# Side chains at a minibinder's interface with YbeY

The most distinctive residue at this site on endoribonuclease YbeY, from a Gammaproteobacteria bacterium, is an aspartate with leucine, valine and phenylalanine side chains for neighbours. A binder meets charge and hydrophobic surface in the same spot.

Target sequence: MTMRLDLQQAVEAEDLPEEHDFQRWCEAALVAAGQETAVELTIRLCDNAEIQQLNRDFRGKDKPTNVLSFPFEALPIDPLQLLDAYAGDTAQLDLPLLGDIVMAPEVIAAEAQAQGKMLHDHFAHMSIHGVLHLLGYDHSKSTDAEAMERLEIDILHGLGIANPYNYIADSG

Starting binder, 78 residues: MRIVLPLDVEITLLPKDDDKKPIEVEFKNEMIYVPEGIEIKINLGDNIFYIKGEPGYPIRIKKEGDYIVIEQMKIVKN

A model of the two together, with the target as the first chain:
């Protein structure tokens, strides 16, 4: 399994995970999900203003959020088709693009503090969550959510990170 | 579909709002997502193309090494 990570740091902070942390977390998710072919992935770390603008522009919600995922997906009718016919001779290739994960470290840090989680662990969970979305996992229905959450728990466990969902539900 | 163009391509965003000026895309900061309804002017020297993203499918413009890569993405849940 090979993943090329393009990590873009568009925000300054001293406590951000290193590129190798993101590489390790995302590869673990890809391996656990059965991804066998090499892919490219972009992670962009940005300030709250940028992610709020993206959330507003693309999801209609004018507030910051922790993570936005943008899978690559070709449409049957693609406005780039005219340009492709013109520019196709310059295509020279990187790996197939899985998609992009845009993260707001300030939101993630505030969530980690509020939930009593280590910042490193919360970044790992958010990164894995984003990768699973790019791979087509969904949590809009309860059965889909259980499958996605179970996979997240298993991946995190293999990384030595506690179940992010179990702090209330298993208090028996 | 991924479209790969040389770095000397000139790309301009044409906002819908009459109060806002066209924005030349500068790739020092690597990439942008272009919202629905913003028209993208792509100048290839001998041809000019105008594209606009489909609803729900943003167009991403990114510098990758010596190339400009234009891709259509999907909006996804957080």
């Amino acid at each position: 399994m090979t993943m090329r990570l393009d990590l873009q740091q568009a925000v300054e902070a001293e406590d951000l995970p290193e590129e190798h942390d993101f590489q390790r977390w995302c590869e673990a998710a890809l391996v656990a999900a059965g991804q066998e072919t090499a892919v490219e992935l972009t992670i962009r770390l940005c300030d709250n203003a940028e992610i709020q603008q993206l959330n507003r522009d693309f999801r209609g919600k004018d507030k910051p959020t922790n993570v936005l995922s943008f899978p690559f997906e070709a449409l049957p009718i693609d406005p780039l088709q005219l340009l492709d016919a013109y520019a196709g001779d310059t295509a020279q290739l990187d790996l197939p693009l899985l998609g992009d994960i845009v993260m707001a470290p300030e939101v993630i840090a505030a969530e980690a503090q509020a939930q009593g989680k280590m910042l490193h662990d919360h970044f790992a969970h958010m990164s894995i969550h984003g990768v699973l979305h790019l791979l087509g996992y969904d949590h809009s229905k309860s059965t889909d959510a259980e499958a996605m959450e179970r996979l997240e728990i298993d991946i995190l466990h293999g990384l030595g990170i506690a179940n992010p969902y179990n702090y209330i539900a298993d208090s028996g | 579909m991924r479209i790969v163009l040389p770095l000397d391509v000139e790309i301009t965003l044409l906002p819908k709002d009459d109060d806002k000026k066209p924005i030349e895309v500068e790739f020092k900061n690597e990439m942008i997502y272009v919202p629905e309804g913003i028209e993208i002017k792509i100048n290839l020297g001998d041809n000019i193309f105008y594209i606009k993203g489909e609803p729900g499918y943003p167009i991403r413009i990114k510098k990758e090494g010596d190339y400009i890569v234009i891709e259509q993405m999907k909006i996804v849940k957080n």

Every structure here was computed, and each reported effect rests on a computed assessment of the interface, not a measurement.

That aspartate is the target's D100. In the starting model, binder Y33 hydrogen-bonded to it while lying against target L54, F58, F70 and V102, and binder R60 formed a salt bridge with it. All mutations below are in the binder. Each variant was compared with the template, meaning the best design up to that point.

## The rim and the N-terminal residues

The combination Y57I, Q72N and I75Y was predicted to diminish binding greatly. In the template, Y57 had no steady contact, Q72 rested on target L75, and I75 grazed target F58. The variant could not be placed reliably, and those sparse contacts did not explain why.

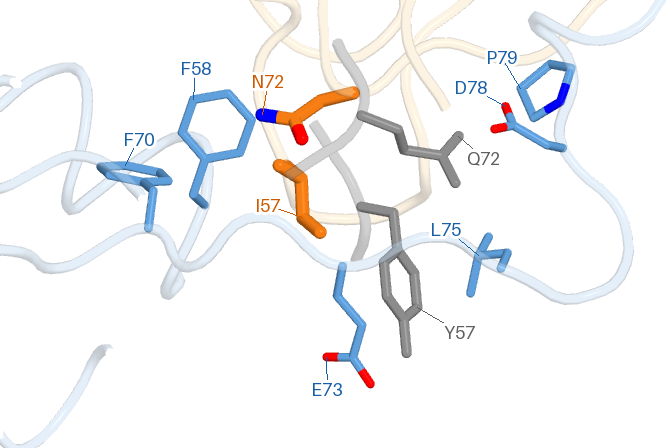
Q72N and Y57I laid onto the template's pose near target F58, E73 and L75, with old side chains gray, new ones orange and target residues blue. Dashes in these pictures mark polar contacts in a single prediction; a bond that most other predictions lack is treated as absent in the text.

R2Y, I51T and R60N together also gave a far poorer predicted binder, with no dependable pose. R2 had formed a salt bridge with target E40 and R60 with target D100, while I51 only brushed target L80. Removing both positive charges from an acidic surface was a plausible cause, though the mutations could not be separated.

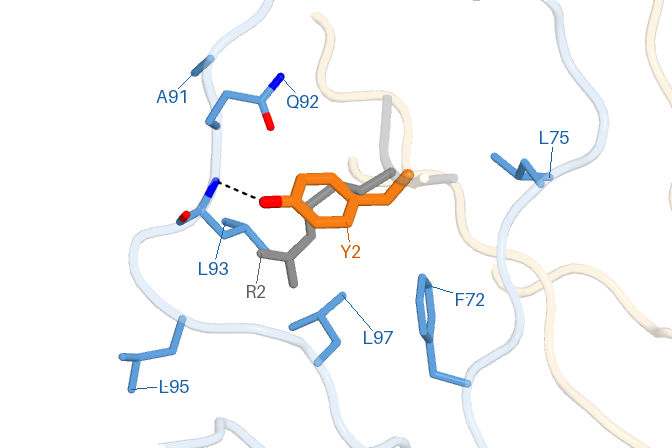
R2Y shown with target F72, L93, L95 and L97.

R2M alone left predicted binding about the same. Methionine traded the salt bridge to target E40 for a nonpolar contact with target L93, and binder F49 lost touch with target L83. That bridge therefore seemed replaceable in this template, which was kept.

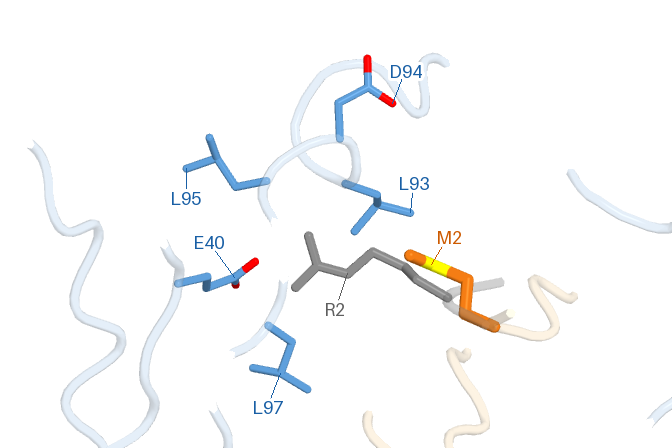
R2M beside target E40, L93 and D94.

I3S made a better predicted binder and became the template. Isoleucine, in the first strand, had lain against target L83, and the smaller, polar serine did too. A little less bulk may have let the strand settle differently, but the contacts offered no clear explanation.

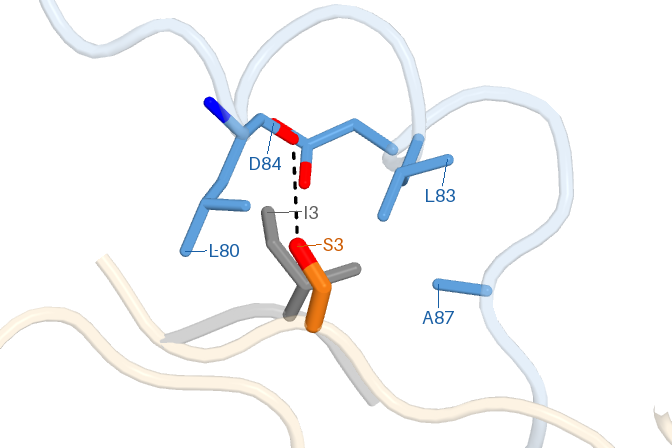
I3S next to target L80, L83 and A87.

S3I, V4H and Q72M in combination were expected to hurt. The restored isoleucine reached target L80, Y86 and A87 as well as L83. H4 exchanged valine's contact with target L93 for a backbone hydrogen bond to Y86, and M72 moved from target L75 to P79 and L80. The interface looked richer, so added contacts alone were a poor guide.

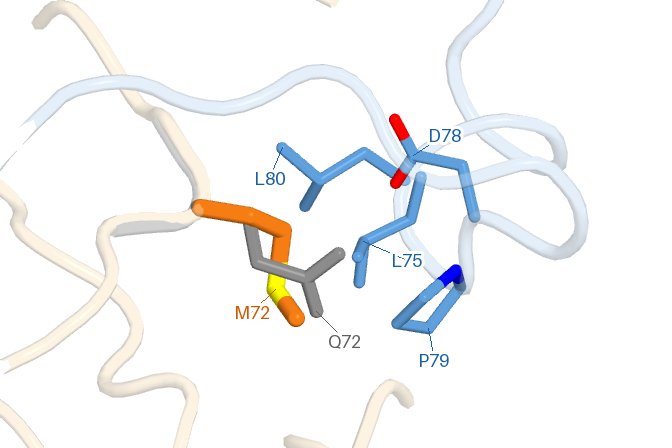
Q72M among target L75, P79 and L80.

## The central patch and the strands around it

With V34T, N47S, R60K and V76E, predicted binding fell steeply. K60 kept the salt bridge to target D100, T34 grazed target F58 as valine had, and S47 lost a faint contact with target Y86. E76 gave up target S69, stayed on P71 and hydrogen-bonded to H133. Elsewhere, binder N29 lost its backbone hydrogen bond to target R44, and binder P35 left target F58. These scattered losses may have outweighed the new bond.

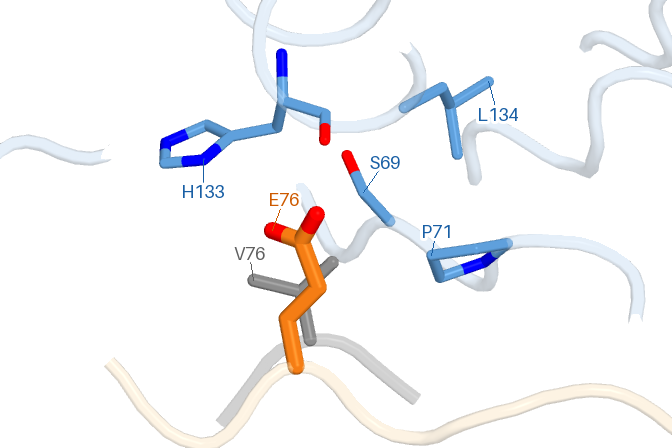
V76E near target S69, P71 and H133.

I70R, in the seventh strand, produced a poorer predicted binder. Arginine kept isoleucine's contact with target L80 and added a salt bridge to target D78, so the contacts did not account for the drop. Perhaps a branched hydrophobic residue suited the strand better, and an exposed ion pair repaid little of the cost.

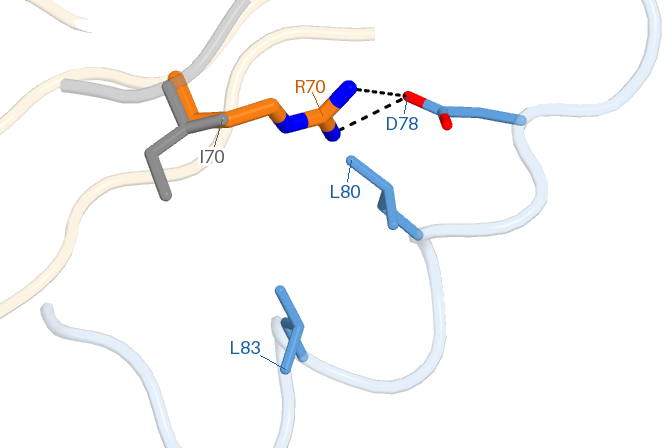
I70R with target D78, L80 and L83.

The set R2M, S3M, N29H and R60Q was expected to hurt badly. No trustworthy pose emerged. The old residues had held target E40 and L93 (R2), L83 (S3), R44 (N29) and D100 (R60). Since R2M had been neutral in the starting design, suspicion fell more on the others, including another loss of charge at position 60.

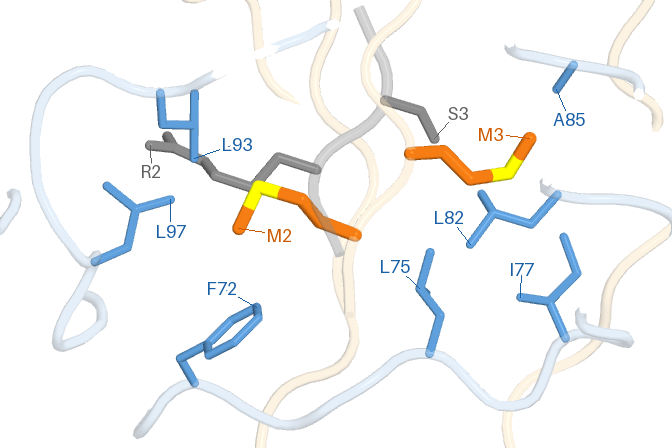
R2M and S3M shown with target F72, L82, L93 and L97.

I51G made no real difference to predicted binding, and the template stayed. Isoleucine in the fifth strand had leaned on target L80, whereas glycine merely skimmed P79 and L80. Binder S3 and L5 picked up target L82, which may have compensated.

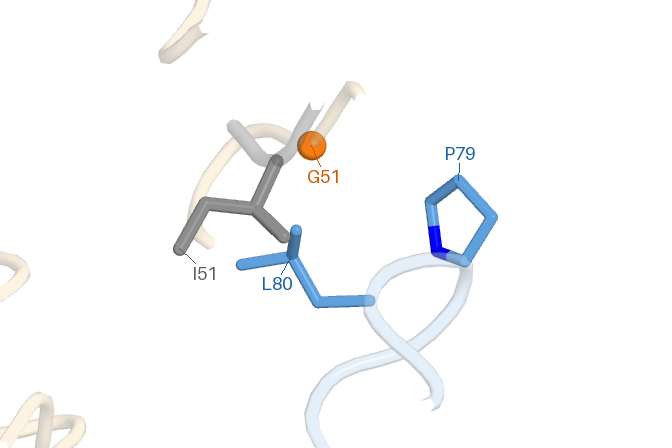
I51G opposite target P79 and L80.

E71I was predicted to diminish binding. Glutamate had only lightly touched target F72, L80 and L97, while isoleucine sat firmly on F72. However, binder M73 shifted from target F72 to P71, and binder R2 came near the like-charged target R4. The new side chain may have displaced a useful contact instead of adding one.

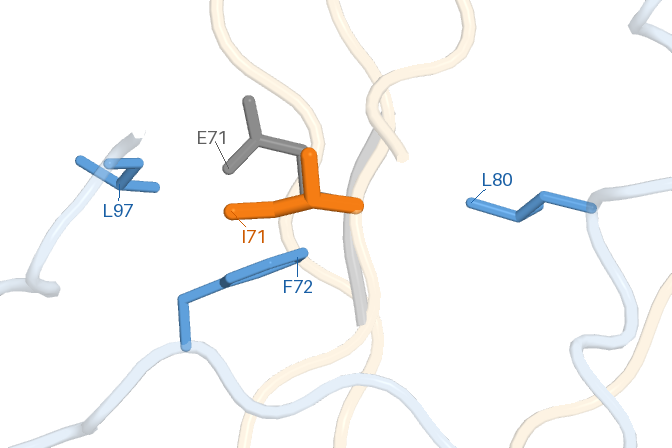
E71I facing target F72, L80 and L97.

A variant carrying Y33D, E64L and Q72Y was a poorer predicted binder. D33 retained only a glancing touch on target L54, losing tyrosine's hydrophobic contacts and its hydrogen bond to target D100. Binder P35 also left target D57 and F58. L64 removed a negative charge near target D6 and E40, and Y72 stayed on target L75. Replacing the ring with a short acid near D100 seemed the likeliest culprit.

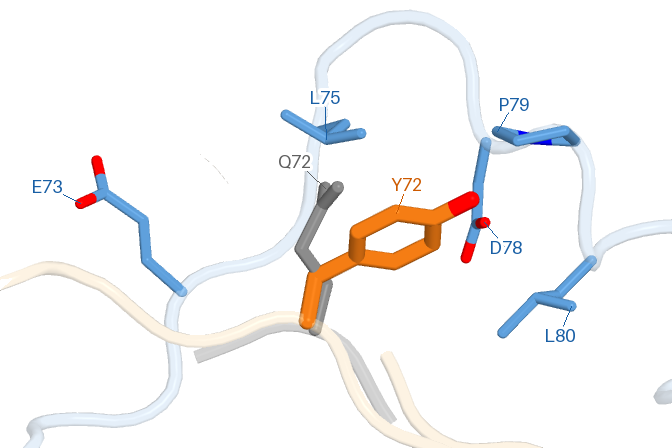
Q72Y alongside target E73, L75 and P79.

M1Q, Y33P and E54M were together predicted to diminish binding severely. M1 had contacted target D84 and E54 target L75, but the variant had no reliable placement to compare. Proline lacks tyrosine's aromatic ring and hydroxyl, and it tends to disrupt strands, so it could have damaged both the central contact and the binder's third strand.

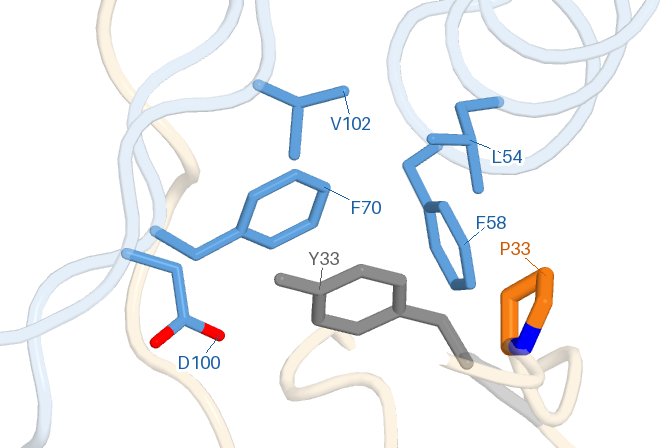
Y33P laid onto the template's pose among target L54, F58, F70, D100 and V102.

## The target's hydrophobic helix and flanking loops

V4H, M31L and Q72M gave a better predicted binder, which took over as the template. H4 left target L93, formed a backbone hydrogen bond with Y86, hydrogen-bonded to T90 and D94, and touched A91. L31 kept target R44 but dropped Q8 and T42. M72 added target P79 and L80 to L75, a good match for its flexible nonpolar chain, and binder R2 gained a salt bridge to target D94. V4H and Q72M had fared worse alongside S3I without M31L, so context evidently mattered.

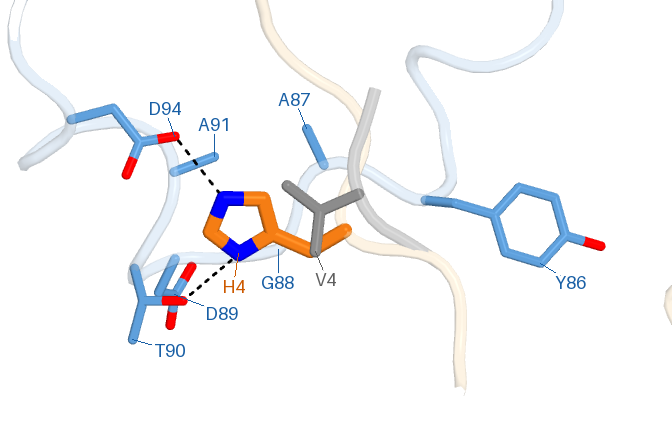
V4H near target Y86, T90, A91 and D94.

On that template, S3I, N47D, E71S and I75K were predicted to boost binding, and all were carried forward. I3 spread from target L83 onto L80 and A87, while S71 settled on target F72. D47 lost a hydrogen bond to target Y86, and K75 remained peripheral near target S69 and P71. Binder M1 moved onto target P76 and L80, with a backbone hydrogen bond to A74. Better coverage of this hydrophobic stretch may explain the gain, but no mutation was isolated. Isoleucine at position 3, earlier outdone by serine, now belonged to an improved design.

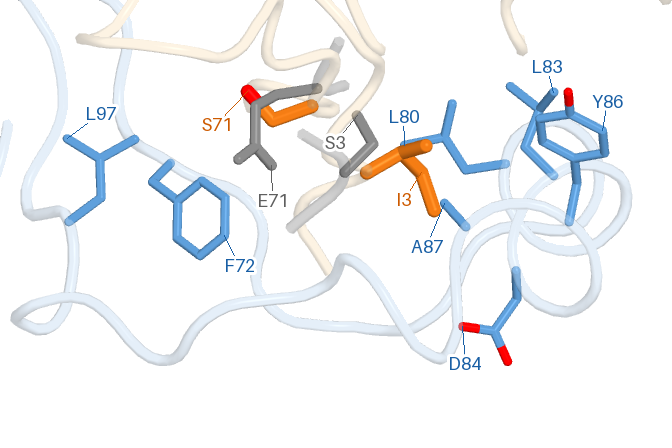
S3I and E71S with target F72, L80, L83 and A87.

The trio H4I, F49I and M72R was expected to hurt. I4 could not keep histidine's hydrogen bond to target D94, and I49 no longer reached target L83 and Y86. R72 lost methionine's contacts with target I77 and L80 and its backbone bond to E73. Binder M1 also came away from target A74, P76 and L80, suggesting that this whole flank had loosened.

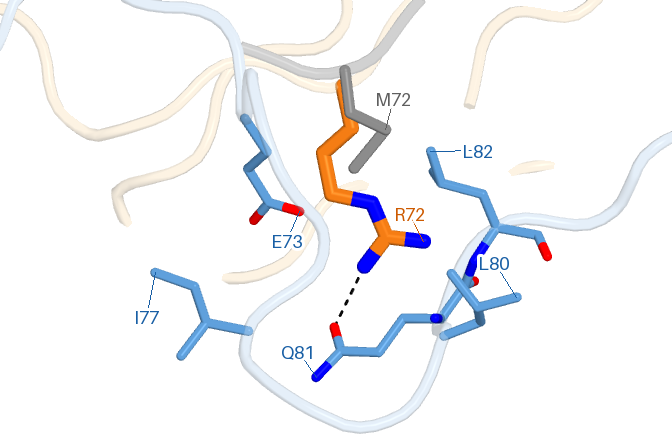
M72R near target E73, I77 and L80.

Combining R2E, M73L and K77F yielded a much poorer predicted binder. R2 had bridged target E40 and D94, and glutamate put a negative charge beside both. L73 kept target F70 and P71 but lost F72. F77 retained the backbone bond to target S69 and the contact with H133, but forfeited lysine's salt bridge to D138. Charge mismatch was a likely contributor, and reversing the charge at position 2 is a harsher change than removing it.

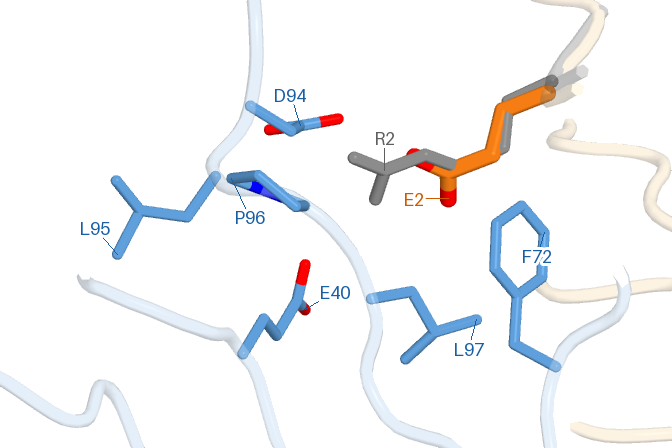
R2E among target E40, F72, D94 and L97.

## What the surface favors

The best design was the template that emerged from S3I, N47D, E71S and I75K. It differed from the start by V4H, M31L, N47D, E71S, Q72M and I75K, and was a far better predicted binder with a confidently modelled interface.

Its sequence: MRIHLPLDVEITLLPKDDDKKPIEVEFKNELIYVPEGIEIKINLGDDIFYIKGEPGYPIRIKKEGDYIVISMMKKVKN

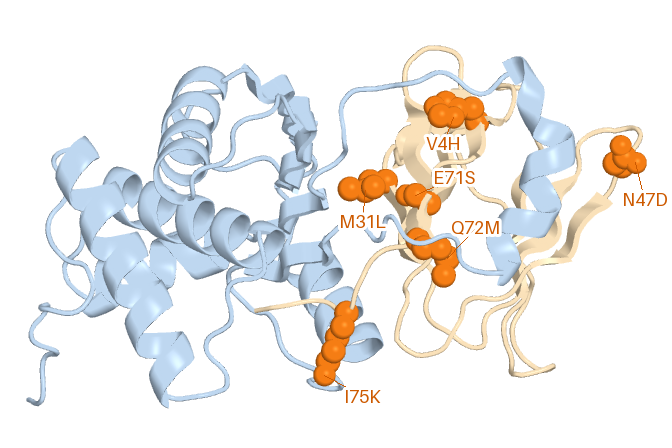
The final complex, with the target pale blue, the binder pale orange and side chains that differ from the start as orange spheres.

At the centre, the predictions favored binder Y33, with its ring on target L54, F58 and F70 and its hydroxyl at D100, together with R60 as that aspartate's partner. Every variant altering either residue fared worse, although each carried other mutations.

Along the target's stretch from P76 to A87, they favored nonpolar side chains: binder M1, I3, F49 and M72, with M73 on nearby target F70 and F72. Position 3 depended on context, and position 51 tolerated glycine.

The target's acidic edges suited positive charges or hydrogen-bond donors: binder R2 at E40 and D94, H4 at D94, K62 at D6, and K77 at D138. The binder's tail also paired backbone to backbone with target S69 and P71.

The predictions argued against acids facing those acidic patches, loss of the ring at position 33, arginine at position 70 and isoleucine at position 71. They also warned against trusting a new salt bridge or hydrophobic contact without checking what it displaced.